Interviewer: How does the starting antibody Fv sit on its target, a bacterial HicB-like antitoxin domain protein?

Target: MKRPERYAYPAVFTTDGSGWEVVFPDLENCFTAAESLEEAILEAEGVLEDCLYFREVQKDLIPPPTPLGRLAAPEGGLVQLVVADMPPVRRAWSRKAVKKTLTIPAWMEEELKKRDDVNVSAILQEALQQKLNLRAPVL

Starting design: VH: QITLKESGPTLVKPTQTLTLTCTFSGFSSFLDLQLVSWIRQPPGKALEWLASITPYGAKFNNPSLKSRLTVTKDTSKNQVVLTMTNMDPVDTATYYCARAEKRRYQEWVFDVWGQGTLVTVSS VL: DIQMTQSPSSLSTSVGDRVTITCRASQGVVIFLAWYQQKPGKAPKLLIYAADDLESGVASRFSGSGSGTDFTFTISSLQPEDVATYFCQQYYSYPLTFGQGTKLEIK

Co-folded model of the target and the binder:
């Protein structure tokens, strides 16, 4: 069966005023916690992506999402849909290296030639991960 | 720094309900992103996970014991309580509480354990 | 449920020897596997999480490796204080499950 490009699952956000917890009612072991709501929202996307990706790889059951309207927000909390856009997640876990032809200023090339301890590929990957806000593959 | 201590009866009769309390102490608040679990170890046997509760009340129970287990929290006392109904001699074990701290990804790893309490179930 | 099976069930070896213990999951757990040390009458102590990450304060002679279904725990040079029971635990899927343990002794 062809894997979906996107999933959307409801998440329940709960707080006691000092921190936030996120639970995906439809997905076992799919939860996280953070000190602030903003942090919790960002972590919810990442956790959902991880939970779905590893289920896809393991060929584990992915149950259908509960309709948002059947969930009640806890006191002080909220319920909302979280979307996982899976092609970038699947690509990030790809182990296949791809050649990329680039140009750099000549003065940079001259500085690189003076050293033998610089791995340009590794530096580029690290910089791209930071700039693009990517996570490194687990496996 | 954070310590956990199990308390409750050490002897229970068959069919009775066991109530165990895990008390947190130390300098961290109860809400330091902690998941608390109850885990038991029958004498000479493997550890068995029983139930978990998050700081904000989400609960997970071992399906093999689901109807027998209730886990609750009392944030005013820094306590997590396990209730296990219909005790049987096969439930004789050392009962631990343990906390899990969030690591990378969606990881919860048991890095702090209580000393454990032996519960004997006999007539 | 994911069953965790350890090998060997017991091991007796000499100080300074390399110790290897294996853990096999009945279903894949990716990297979500922890190793614990338990001494008699004591609670378990976390040594390794995420298959190969050393817990803070744990001696560097302990290490782990593996992914999926097959995992290995290693003590590079056995010390007298390492006499204990060691066990793995998966935390990929509920119910959380533990290996039956490997009892390590010194000759």
């Amino acid at each position: 069966m062809k894997r979906p490009e996107r999933y959307a699952y409801p998440a329940v956000f709960t707080t006691d005023g000092s921190g936030w917890e996120v639970v995906f009612p439809d997905l076992e072991n799919c939860f996280t916690a953070a000190e602030s709501l903003e942090e919790a929202i960002l972590e919810a996307e990442g956790v959902l992506e991880d939970c779905l990706y590893f289920r896809e790889v393991q060929k584990d059951l992915i149950p259908p999402p509960t309709p948002l309207g059947r969930l009640a927000a806890p006191e002080g909390g909220l319920v909302q849909l979280v979307v996982a856009d899976m092609p970038p997640v699947r690509r990030a876990w790809s182990r296949k290296a791809v050649k990329k032809t680039l140009t750099i200023p000549a003065w940079m090339e001259e500085e690189l030639k003076k050293r033998d301890d610089v791995n340009v590929s590794a530096i580029l990957q690290e910089a791209l991960q930071q700039k693009l806000n990517l996570r490194a593959p687990v496996l | 720094q954070i310590t956990l201590k199990e308390s409750g009866p050490t002897l229970v009769k068959p069919t009775q309900t066991l109530t165990l309390t895990c008390t947190f102490s130390g300098f961290s608040s109860f809400l330091d992103l902690q998941l608390v679990s109850w885990i038991r170890q029958p004498p000479g046997k493997a550890l068995e996970w029983l139930a978990s509760i998050t700081p904000y009340g989400a609960k997970f129970n071992n399906p093999s014991l689901k109807s027998r287990l209730t886990v609750t929290k009392d944030t005013s006392k820094n306590q997590v309580v396990l209730t296990m109904t219909n005790m049987d001699p096969v439930d004789t074990a050392t009962y631990y509480c343990a906390r899990a701290e969030k690591r990378r990804y969606q990881e919860w790893v048991f890095d702090v354990w209580g000393q454990g309490t032996l519960v004997t179930v006999s007539s | 449920d994911i069953q965790m099976t350890q090998s060997p069930s017991s091991l007796s070896t000499s100080v300074g020897d390399r110790v290897t213990i294996t853990c096999r999951a009945s279903q894949g757990v990716v990297i979500f596997l922890a190793w614990y040390q338990q001494k008699p009458g004591k609670a378990p102590k976390l040594l390794i999480y995420a298959a190969d990450d050393l817990e803070s304060g744990v001696a560097s002679r302990f290490s782990g490796s593996g992914s999926g279904t097959d995992f290995t725990f290693t003590i590079s040079s056995l010390q007298p204080e390492d006499v204990a029971t060691y066990f793995c635990q998966q935390y990929y899927s509920y119910p959380l499950t533990f290996g039956q343990g490997t009892k390590l002794e010194i000759k």

Designer: Every structure and outcome here is a computed prediction, with no binding measured. Numbering is sequential along each chain; binder residues carry VH or VL, and unprefixed ones are the target's. VH lies against strand residues including E21 and F31, while VL meets helical F54 and Q58. Both reach loop residue N29.

Interviewer: VH Y56 lies against T14 to D16 and G19 to E21, hydrogen-bonding to the G19 backbone. Does VH Y56D hurt or help binding?

Designer: It hurts badly, the prediction says. No reliable pose emerges, perhaps because a short acid loses the packing and faces acidic D16 and E21.

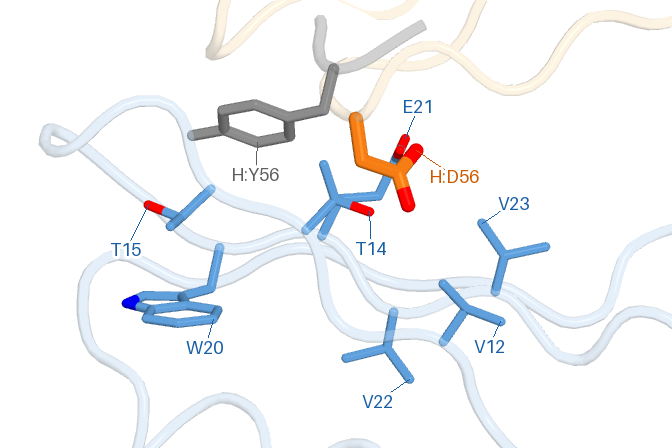
VH Y56D is overlaid on the baseline pose, with the old side chain gray, the new one orange, and target residues including T14, W20 and E21 blue. The close-ups each come from a single predicted structure, whose polar contacts are dashed; the discussion ignores those that don't recur across predictions.

Interviewer: VL Y92 touches Q58 and hydrogen-bonds to D60 and the F54 backbone. How does VH Y56V/VL Y92R, replacing both tyrosines, rate for affinity?

Designer: Negative, as modelled. The placement is uncertain, and neither mutation can be blamed alone.

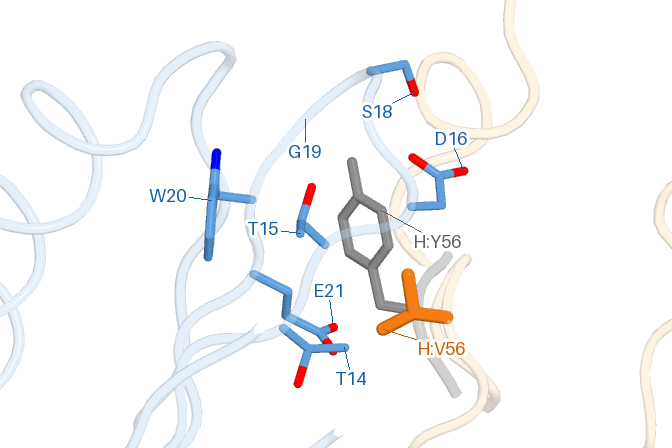
VH Y56V is overlaid near T14, D16 and E21.

Interviewer: VL V29 only grazes Q58. Does VL V29N bind better?

Designer: No, it is predicted to be far worse, without a dependable pose. So small a contact doesn't explain that; valine may support the loop's shape.

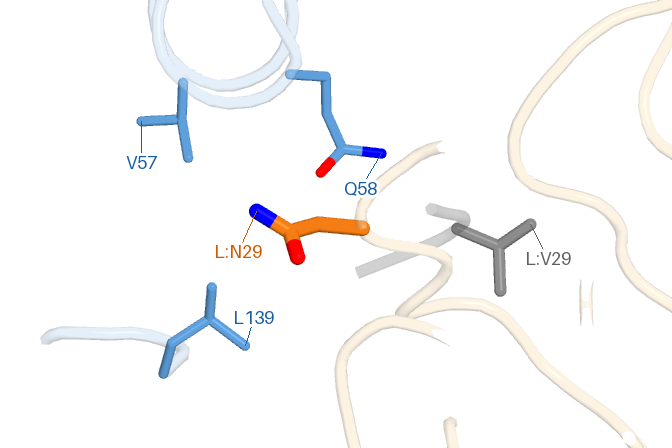
VL V29N is overlaid near V57, Q58 and L139.

Interviewer: Does VH Y56F/VL Y92D, changing the tyrosines bonded to G19 and D60, help or hurt?

Designer: Neither, by prediction, so the baseline stays. VH F56 covers D16 and G19 to E21, and its backbone bonds to E21. VL D92 sits near the like-charged D60. VH Q34 gains A33, while VH W108 loses T32 and VL G28 loses its Q58 bond. Gains and losses may cancel.

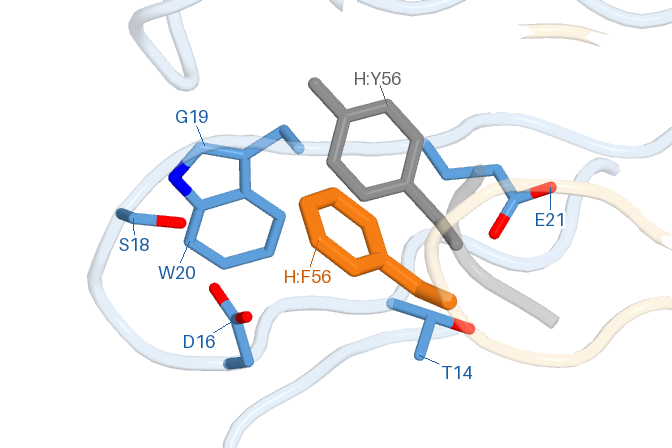
VH Y56F appears with D16, W20 and E21.

Interviewer: How would you rate VL Y92L alone, replacing the ring beside Q58 and D60?

Designer: Negative for predicted affinity. The pose is unsettled, possibly because leucine lacks tyrosine's reach and polar tip.

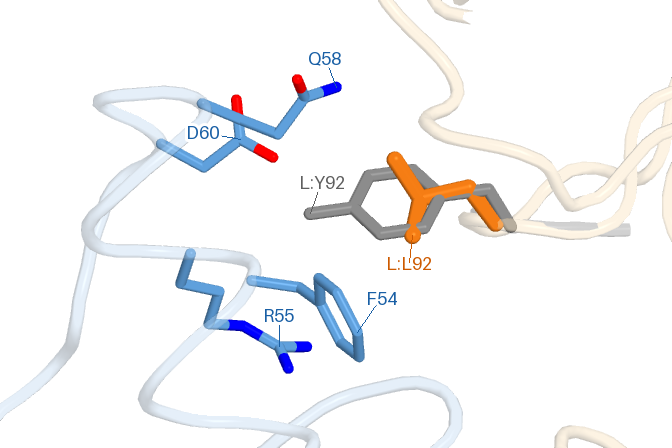
VL Y92L is overlaid near F54, Q58 and D60.

Interviewer: Is binding better with VL Y92F, which keeps that ring?

Designer: No, it computes as far worse, with no trustworthy placement. Only the hydroxyl is removed, suggesting that its hydrogen bonding matters in this setting.

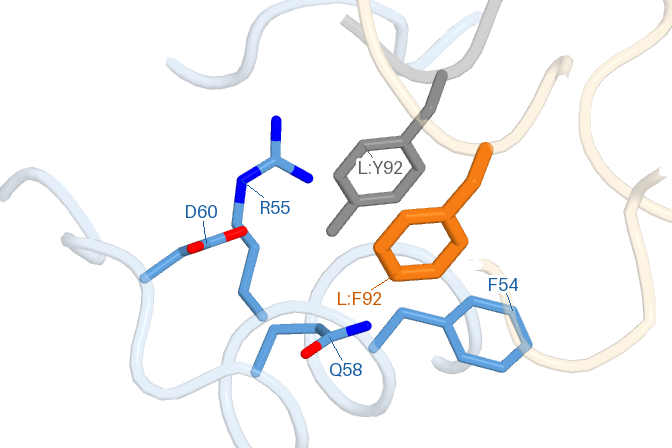
VL Y92F appears with F54, R55, Q58 and D60.

Interviewer: VL G28 bonds to Q58 through its backbone. Does VL G28L help or hurt?

Designer: It is expected to hurt greatly. No clear pose results; the loop may need glycine's flexibility or small size.

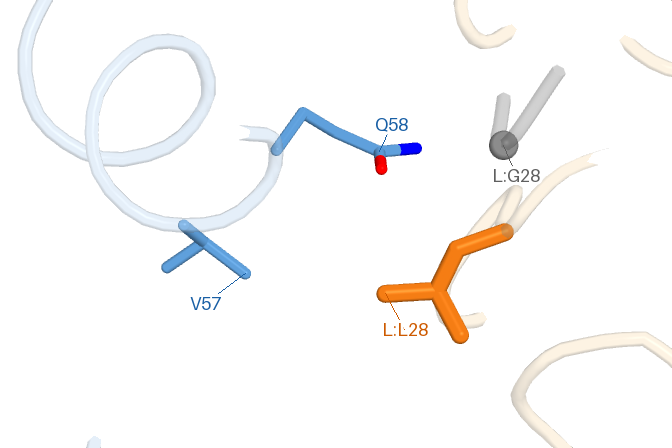
VL G28L is shown beside V57 and Q58.

Interviewer: VL V30 rests against F54, Q58 and V138. What is your rating for VL V30S?

Designer: Strongly negative in the prediction, and the complex is poorly defined. Small, polar serine probably covers those nonpolar surfaces less well.

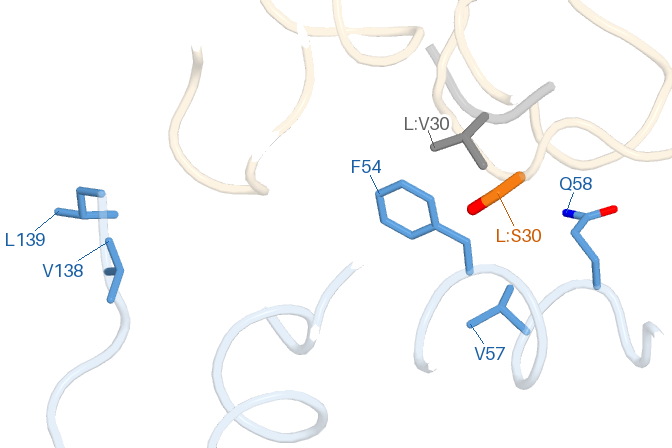
VL V30S appears with F54, Q58 and V138.

Interviewer: Does VH Y56L, replacing the tyrosine bonded to G19, bind better?

Designer: Yes, better as modelled, and it becomes the baseline. Leucine gives up G19, keeps the other packing and bonds to E21 through its backbone. VH Y105 gains a bond to K96, while VH W108 loses T32. A compact hydrophobic side chain may fit these strands more comfortably.

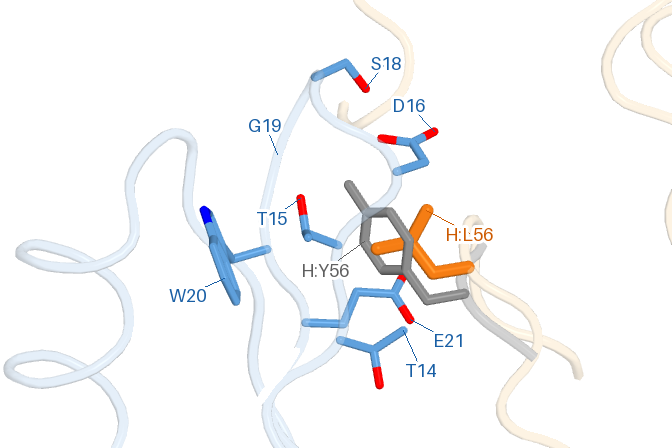
VH Y56L appears with T14, T15, D16, W20 and E21.

Interviewer: That leucine lies by D16 and E21, and VL Y92 now touches N29, F54, Q58 and D60. Does VH L56E/VL Y92E help or hurt?

Designer: It hurts predicted binding severely, leaving no credible pose. Both glutamates would face acidic residues, so repulsion is plausible, though their effects aren't separated.

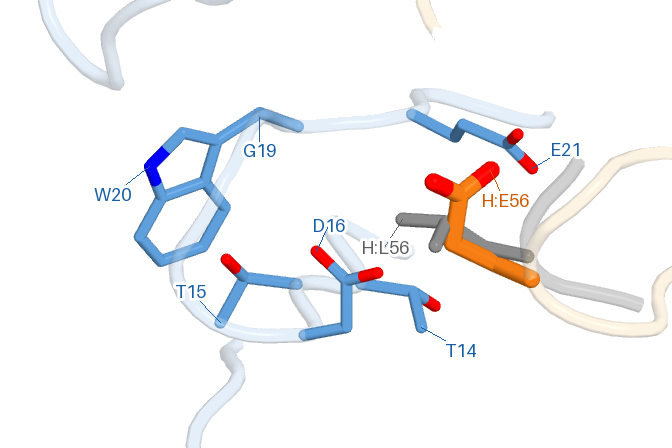
VH L56E is overlaid near D16, W20 and E21.

Interviewer: VH A58 just brushes E21 and V23, and VL F32 leans on F54. How does VH A58Y/VL F32L rate?

Designer: Strongly positive for computed affinity, and both mutations carry forward. VH Y58 lies against V23 and VL L32 keeps F54, although the bonds from VH Y105 to K96 and VL Y94 to E28 disappear. Tyrosine may fill empty space and leucine may fit F54 better, but neither earns separate credit.

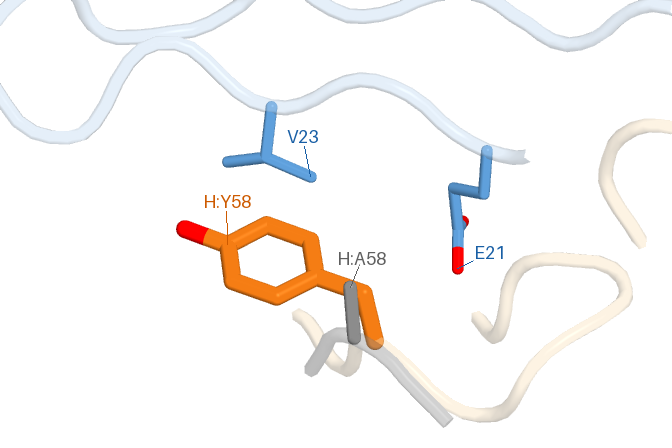
VH A58Y is shown beside E21 and V23.

Interviewer: VH L56 contacts T14 to D16, W20 and E21. Does this baseline bind better with VH L56Y?

Designer: No, the prediction is worse. Tyrosine reaches G19 and A33 but drops T14 and T15, and VH L31 loses A34. Leucine's hold on those threonines may be the more useful arrangement here.

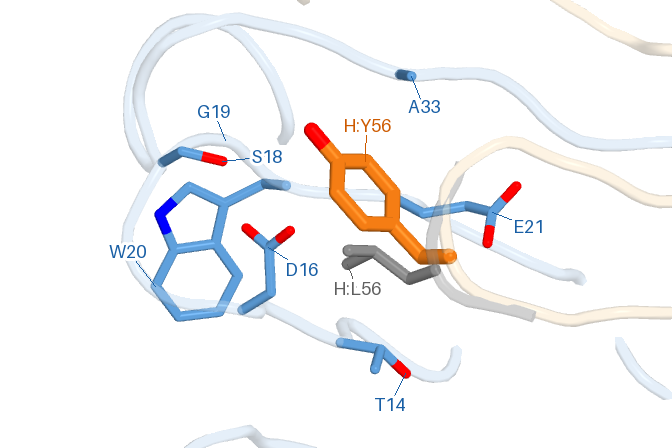
VH L56Y appears with G19, W20, E21 and A33.

Interviewer: VH Y105 lies along E43, G46, V47 and D50. Does VH Y105R help or hurt?

Designer: Neither, as computed, so tyrosine stays. Arginine forms salt bridges with E49 and D50 but leaves E43 and V47. The charge pairing may merely repay the lost packing.

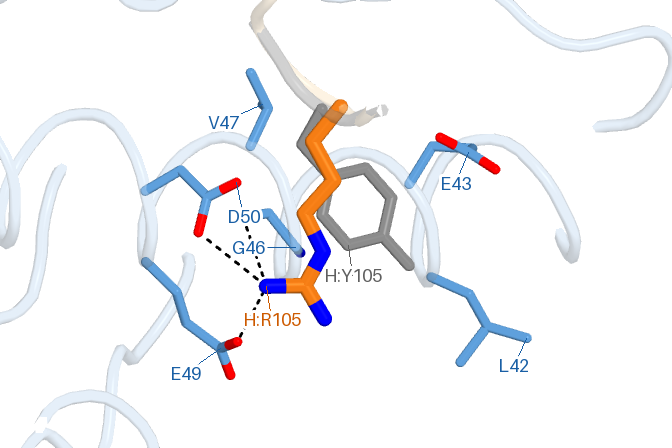
VH Y105R appears with E43, G46, E49 and D50.

Interviewer: How do you rate VL Y92N, at the tyrosine touching N29, F54, Q58 and D60?

Designer: Very negative for expected affinity. Only the backbone bond to N29 survives, so asparagine seems too short to span the site.

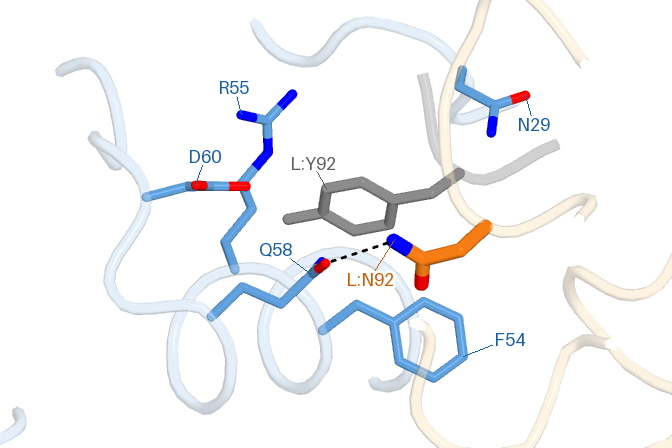
VL Y92N appears with N29, F54, Q58 and D60.

Interviewer: VH W108 rests on F31. Is binding better with VH W108N?

Designer: Yes, it is predicted to improve, making this candidate the baseline. Asparagine hydrogen-bonds to N29. VH K102 gains packing against A33 and E43 but loses its T32 bond, and VH L31 loses E35. A small polar residue may suit N29 while letting its neighbours resettle.

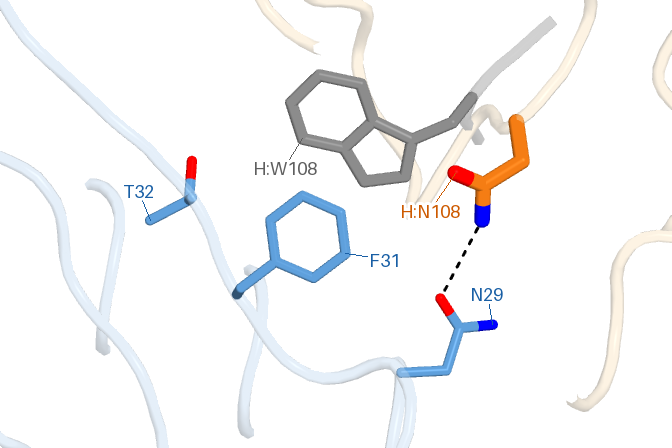
VH W108N is shown with N29, F31 and T32.

Interviewer: VH F30 contacts G19, W20 and A33, and the VL Y91 backbone bonds to N29. Does VH F30W/VL Y91H help or hurt?

Designer: It hurts modelled binding. VL H91 keeps the bond, but VH W30 makes no lasting contact, and VH K102 swaps its A33 packing for a bond to that backbone. Tryptophan may be too bulky, though this pair cannot prove it.

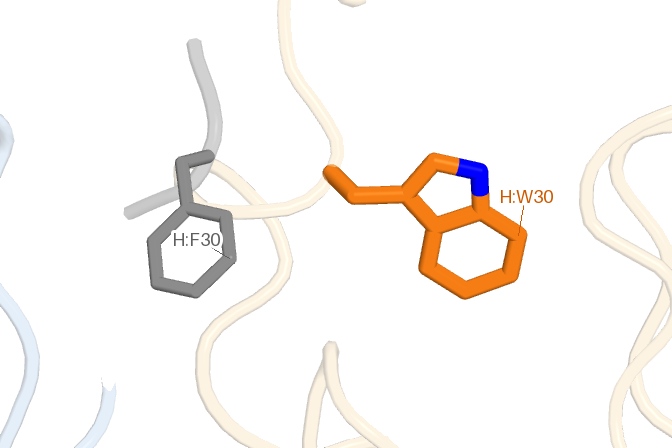
VH F30W is shown with no target residue near enough to draw.

Interviewer: VH S29 scarcely reaches E35. How does VH S29D rate for affinity?

Designer: Null, most likely, on the prediction, so serine stays. Aspartate puts a like charge near E35, while VH F30 gains packing against E21 and VH T54 loses it. This peripheral position may tolerate the charge.

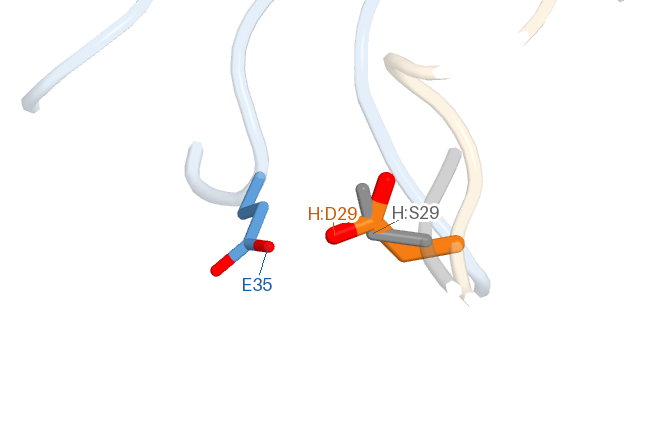
VH S29D is shown beside E35.

Interviewer: Which candidate ranks highest overall?

Designer: The one carrying VH Y56L/A58Y/W108N and VL F32L. It is predicted to bind far better than the start, with a confidently modelled interface.

Its sequence: VH: QITLKESGPTLVKPTQTLTLTCTFSGFSSFLDLQLVSWIRQPPGKALEWLASITPLGYKFNNPSLKSRLTVTKDTSKNQVVLTMTNMDPVDTATYYCARAEKRRYQENVFDVWGQGTLVTVSS VL: DIQMTQSPSSLSTSVGDRVTITCRASQGVVILLAWYQQKPGKAPKLLIYAADDLESGVASRFSGSGSGTDFTFTISSLQPEDVATYFCQQYYSYPLTFGQGTKLEIK

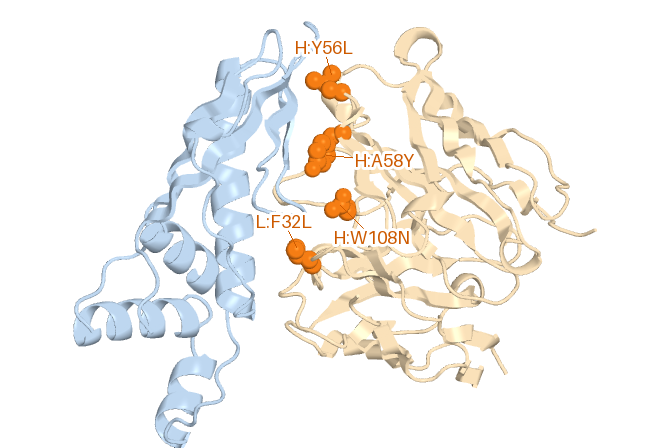
The final complex shows the target pale blue, the binder pale orange, and side chains differing from the start as orange spheres.

Interviewer: What does this target want from a binder?

Designer: Along the strands, the predictions favor nonpolar packing: VH L56 against T14, T15 and E21, VH F30 by W20, and VH L35 and VH F60 on F31. VH Y58 on V23 and VL L32 on F54 are favored as a pair. Around F54, Q58 and D60, they favor VL G28, VL V29, VL V30 and the tyrosine at VL 92, hydroxyl included. Polar partners complete the interface, with VH N108 at N29 and VH K102 salt-bridged to E43.

They disfavor acids at VH 56, bulk at VL 28, and small polar replacements for the two VL valines. Replacing VL Y92 is also best avoided: only aspartate, accompanied by VH Y56F, breaks even.